# Reshaping a minibinder for a DUF167 family protein

A threonine at the very end of the chain marks this site on a DUF167 family protein from Gammaproteobacteria. Nearby lie a short helix, hydrophobic strand and loop residues, and an aspartate. A 92-residue minibinder meets this surface with two helices. All structures and binding outcomes here are computed, and none has been checked by experiment.

Target: MVHGLATVLTIKDGCLYLSLYVQPKASRDKWLGRHGDELKLAITAPPIDGKANDHVIRLIAKQCKVAKSKVTLIRGQQSRHKHIKVESPTIIPNELSQYLT

Starting binder: SERERRQRRLLRQMQQAMERYVRQFQERMAEIAAAGGGELSEEERRRKIRAARRLARVVLRQIRQQFAQQLSGEAVEAAREIYERFLALVNQ

Each design is compared with the best so far, called the working design. Swapped positions always belong to the binder, and their contact partners to the target.

1. The first design combines A17I, L55A and Q65E. Ala17 on helix 1 rests on the terminal Thr101. On helix 2, Leu55 covers Ile11, Gly14, Cys15 and Pro89, and Gln65 grazes Asn94. This binder should bind far less avidly than the starting one. No reliable binding arrangement emerges. Alanine may leave Leu55's hydrophobic patch uncovered, though the other swaps could share the blame.

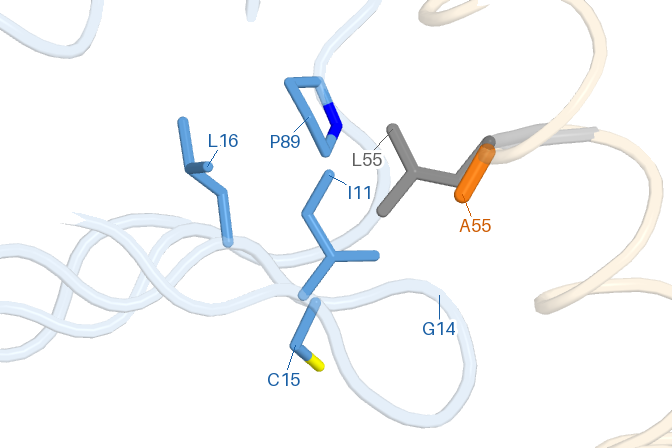
L55A overlaid on the earlier pose by Ile11, Gly14, Cys15, Leu16 and Pro89, with the old side chain gray, the new orange and target residues blue. Each close-up shows one of several predicted models, with close polar atoms joined by dashes; the text goes by what most predictions agree on, which may be fewer bonds.

2. Y21H changes a helix 1 tyrosine that only brushes Ile11. The predicted grip loosens sharply. His21 hydrogen-bonds to the Leu100 backbone, and the binder gains packing on Gln98 and Thr101, but Lys48 and Ala52 stop packing on the target's Asp13. That trade may be costly, though the contacts don't settle it.

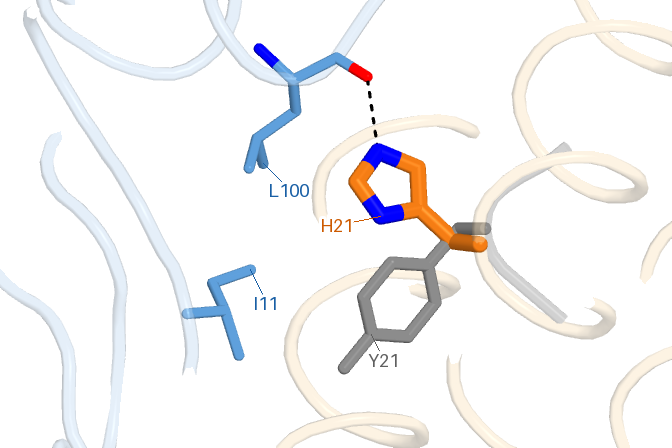
Y21H with the target's Ile11 and Leu100.

3. R20E, R61E and Q66E introduce glutamates. Arg20 and Arg61 hydrogen-bond to the backbones of Thr101 and Thr90 respectively, and Gln66 lies against Ser97. The modelled interface is much less stable. The binder sits differently, with Glu20 and Glu61 disengaged and Glu66 near the similarly charged Asp13. Glutamate cannot donate hydrogen bonds as arginine does, which probably contributes.

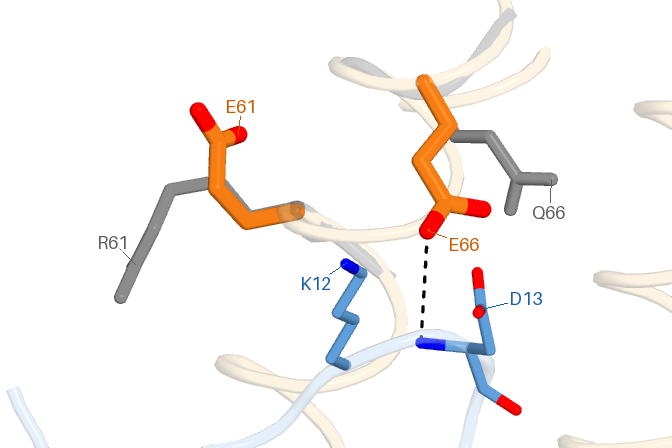
Q66E and R61E with the target's Lys12 and Asp13, the old binder overlaid on the new pose.

4. Next come R20H, K48A and L55F. Arg20 bonds to Thr101, Lys48 on helix 2 forms a salt bridge with Asp13, and Leu55 covers the Ile11 patch. The variant is predicted to bind far worse. It finds no dependable pose. The missing positive charges or a rigid ring crowding the patch could be responsible.

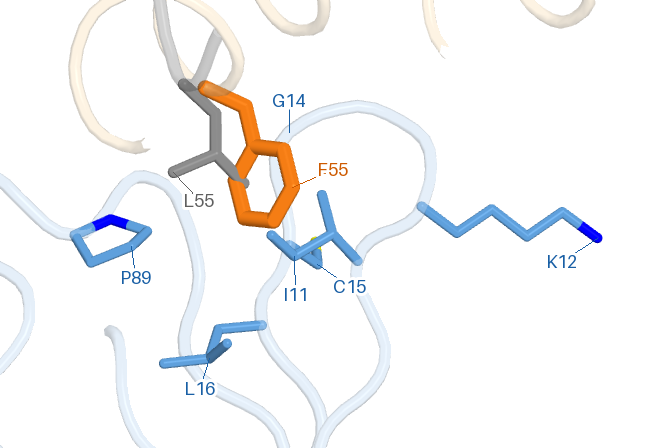
L55F overlaid on the earlier pose by Ile11, Lys12, Gly14, Cys15, Leu16 and Pro89.

5. Q24N shortens a helix 1 glutamine that skims Met1, Val2 and His3. Set against the working design, this is a much weaker predicted binder. The pose shifts, Asn24 grazes Thr90, and the binder's Arg28 loses its salt bridge to Asp13. Asparagine suits helices poorly, which may matter more than the faint original contacts.

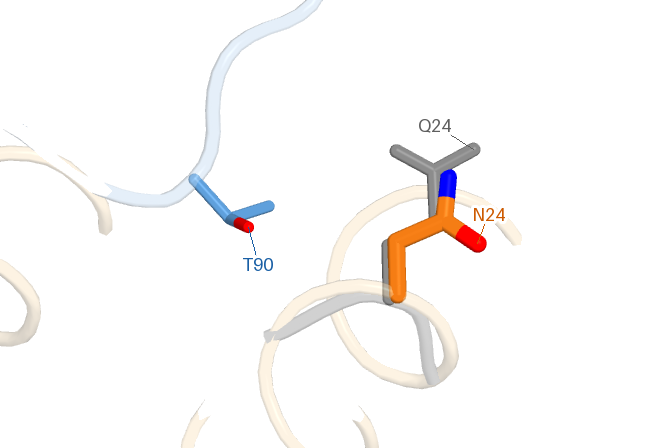
Q24N with the target's Thr90, the old binder overlaid on the new pose.

6. Y21H, L55M and I63L arrive together. Tyr21 brushes Ile11, Leu55 covers its patch, and Ile63 on helix 2 leans on Thr101. This binder should bind more avidly, and it becomes the working design. His21 bonds to the Leu100 backbone, Leu63 packs on Leu100, and Met55 extends the patch to Leu16, perhaps helped by its flexibility. The binder's Arg54 gains a bond to Ser88, while packing on Asp13 again recedes. Since Y21H alone fared badly, one or both of its companions seem to make the difference.

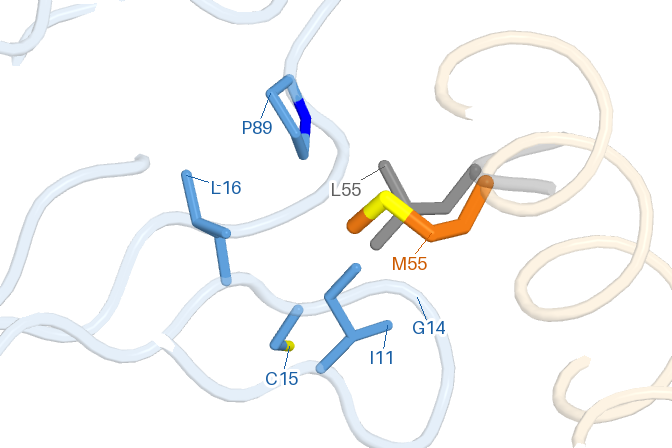
L55M with the target's Ile11, Gly14, Cys15, Leu16 and Pro89.

7. A52V enlarges a helix 2 alanine that now only just reaches Gly14. The computed grip tightens, and the swap is kept. Val52 packs on Asp13, suggesting that a little extra bulk restores the fit against this loop.

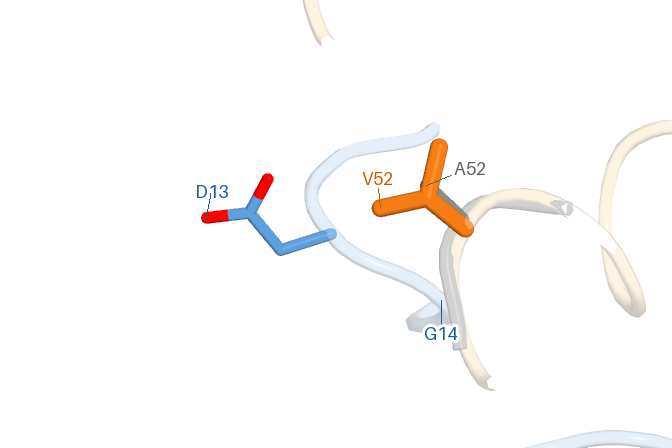
A52V with the target's Asp13 and Gly14.

8. H21T replaces the histidine bonded to the Leu100 backbone. The interface is predicted to be less stable. Thr21 makes no lasting contact and Ala17 leaves Thr101, despite the binder's new contacts with Ile11 and Ser97. Threonine is probably too short to supply the bond that histidine makes in this setting.

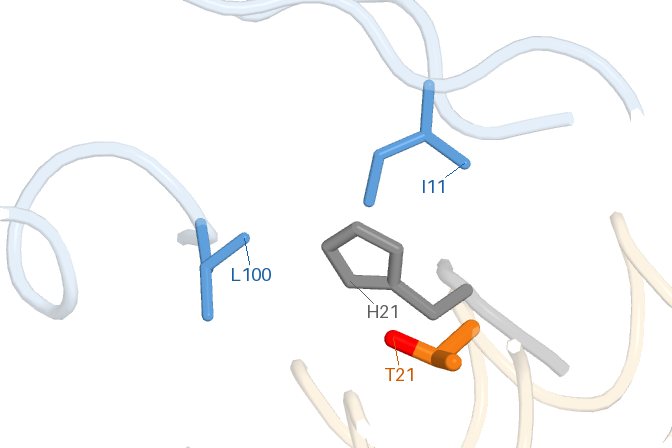
H21T with the target's Ile11 and Leu100.

9. R3E reverses a charge near the start of helix 1, where Arg3 has no regular partner. The variant is expected to bind about as well, and is not adopted. Glu3 also stays clear of the target, which likely explains the indifference.

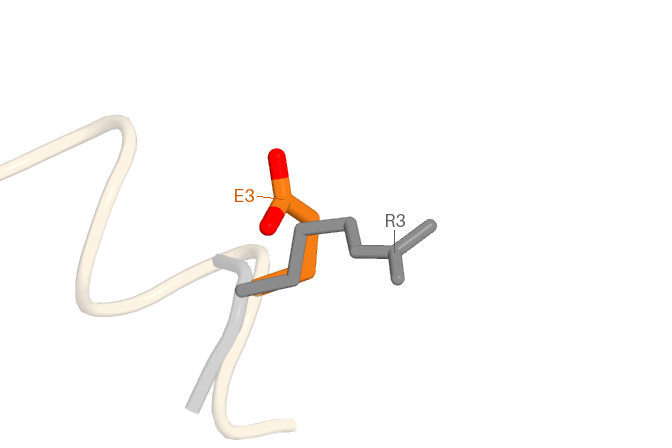
R3E, with no target residue close enough to draw.

10. H21V, M55I and L63I install side chains that branch close to the backbone. His21 and Leu63 both contact Leu100, while Met55 covers the Ile11 patch. The model makes this a far weaker binder than the working design. No convincing pose appears. Valine cannot make histidine's hydrogen bond, and the stiffer isoleucines may fit poorly, but these effects cannot be separated.

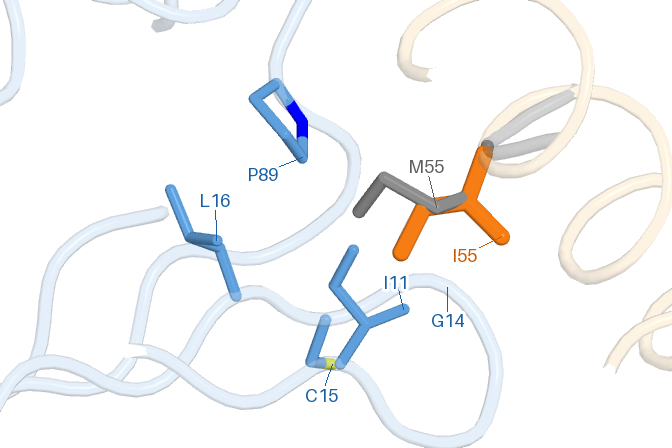
M55I overlaid on the earlier pose by Ile11, Gly14, Cys15, Leu16 and Pro89.

11. This design carries R20Q, R28Q and F67V. Arg20 bonds to Thr101, Arg28 on helix 1 pairs with Asp13 close to the positive Lys12, and Phe67 on helix 2 packs on Thr101. The binder should bind much less avidly. Gln20 merely grazes Gly4, Gln28 skims the Asp13 loop, and Val67 falls out of contact. The binder also loses its bond to Asn94 and packing on Ser97. Shorter, neutral side chains apparently release both ends of the site.

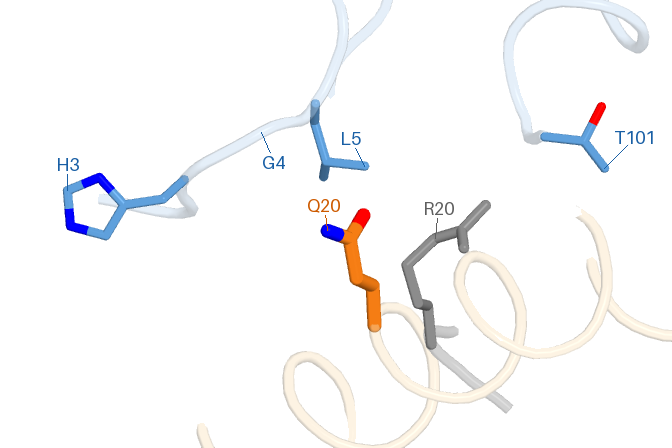
R20Q with the target's His3, Gly4, Leu5 and Thr101.

12. E2A trims a glutamate at the tip of helix 1 that has no lasting target contact. The predicted grip is essentially unchanged, and the working design stays. Ala2 is likewise out of reach, so this tip seems to contribute little.

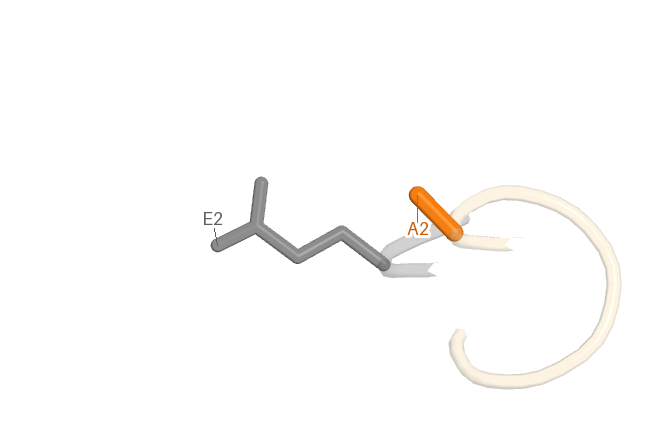
E2A, with no target residue near enough to show.

13. R20H, V52Y and M55Y bring in rings. The old residues touch Thr101, Asp13 and the Ile11 patch, respectively. The computed interface is far less stable. In an altered pose, His20 disengages, Tyr52 packs on Thr90 and bonds to the Pro89 backbone, and Tyr55 reaches Ile92 and bonds to the Gly14 backbone. These new contacts may reflect bulky rings displacing the binder, although losing Arg20 could matter too.

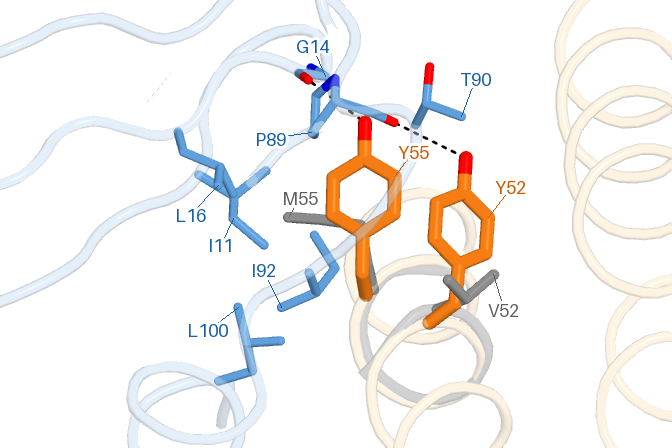
M55Y and V52Y with Ile11, Gly14, Leu16, Pro89, Thr90, Ile92 and Leu100, the old binder overlaid on the new pose.

14. V59M lengthens a helix 2 valine that lightly touches Ile11, Ile92 and Leu100. The variant is predicted to bind much worse. It has no trustworthy pose. Light contact need not mean spare room, and methionine probably overfills the space between these hydrophobic residues.

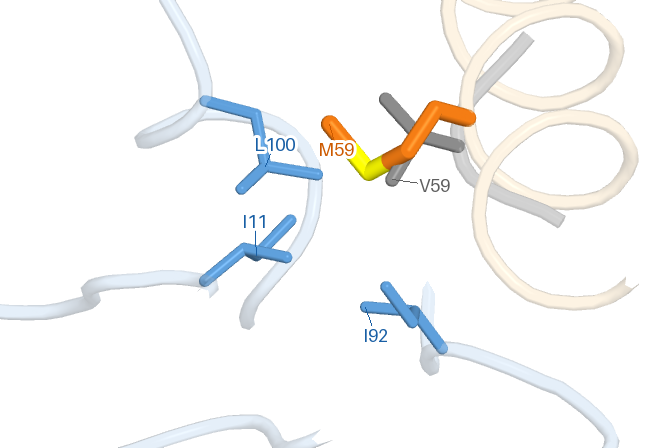
V59M with the target's Ile11, Ile92 and Leu100.

15. Q24A, R54Q and Q66Y are combined. Gln24 now has no consistent contact, Arg54 on helix 2 hydrogen-bonds to Ser88, Pro89 and Thr90, and Gln66 rests on Ser97. This is a stronger predicted binder, and it takes over as the working design. Ala24 and Gln54 stay off the target, while Tyr66 spreads across Ser97, Gln98 and Thr101. The binder's Gln62 also bonds to Ser97, and Leu63 reaches Thr101. The broad ring and helix-friendly alanine may outweigh Arg54's lost bonds, but neither is tested alone.

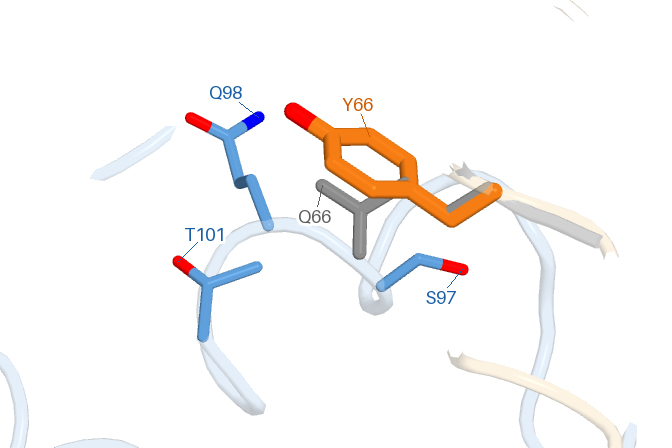
Q66Y with the target's Ser97, Gln98 and Thr101.

16. R28L, V52I and L63V change the arginine paired with Asp13, the valine packed on it, and the leucine on Leu100 and Thr101. The binder should bind far less avidly. No credible pose remains. Leucine cannot form the salt bridge, and the resized side chains may add to the damage.

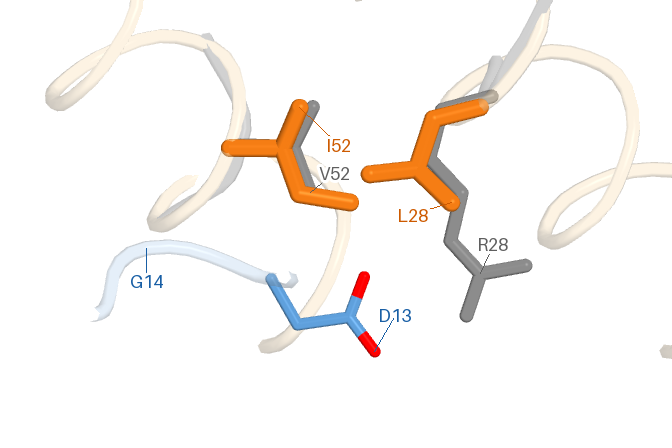
R28L and V52I overlaid on the earlier pose by Asp13 and Gly14.

Design 15 is the best overall, with a confidently modelled interface and far better predicted binding than the start. It carries Y21H, Q24A, A52V, R54Q, L55M, I63L and Q66Y.

Final binder: SERERRQRRLLRQMQQAMERHVRAFQERMAEIAAAGGGELSEEERRRKIRAVRQMARVVLRQLRQYFAQQLSGEAVEAAREIYERFLALVNQ

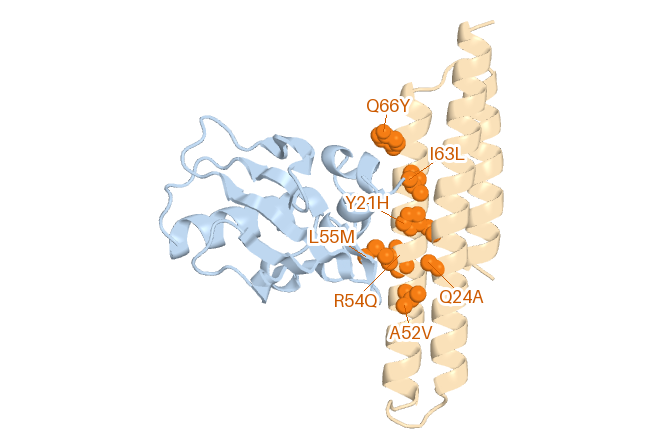
The final complex, with the target pale blue, the binder pale orange and side chains that differ from the start as orange spheres.

The predictions favor a binder that holds both the target's Asp13 loop and its C-terminal end. At the loop, that means positive Arg28 and Lys48 with a compact Val52. At the terminus, it means Arg20 and His21 bonding to backbone, with Ala17, Leu63, Tyr66 and Phe67 providing packing. Histidine is favored only in the company of the swaps at 55 and 63.

Between those ends, the predictions favor flexible, hydrophobic Met55 on the Ile11 patch, small valines at 58 and 59 near Ile92, and hydrogen bonds from Arg61 to Thr90 and from Gln62 to Asn94 and Ser97. They argue against methionine at 59 and asparagine at 24. On the less direct evidence of combined swaps, they also disfavor rings at 52 or 55, alanine or isoleucine at 55, acidic replacements at 20, 61 and 66, and removing the positive charges around Asp13.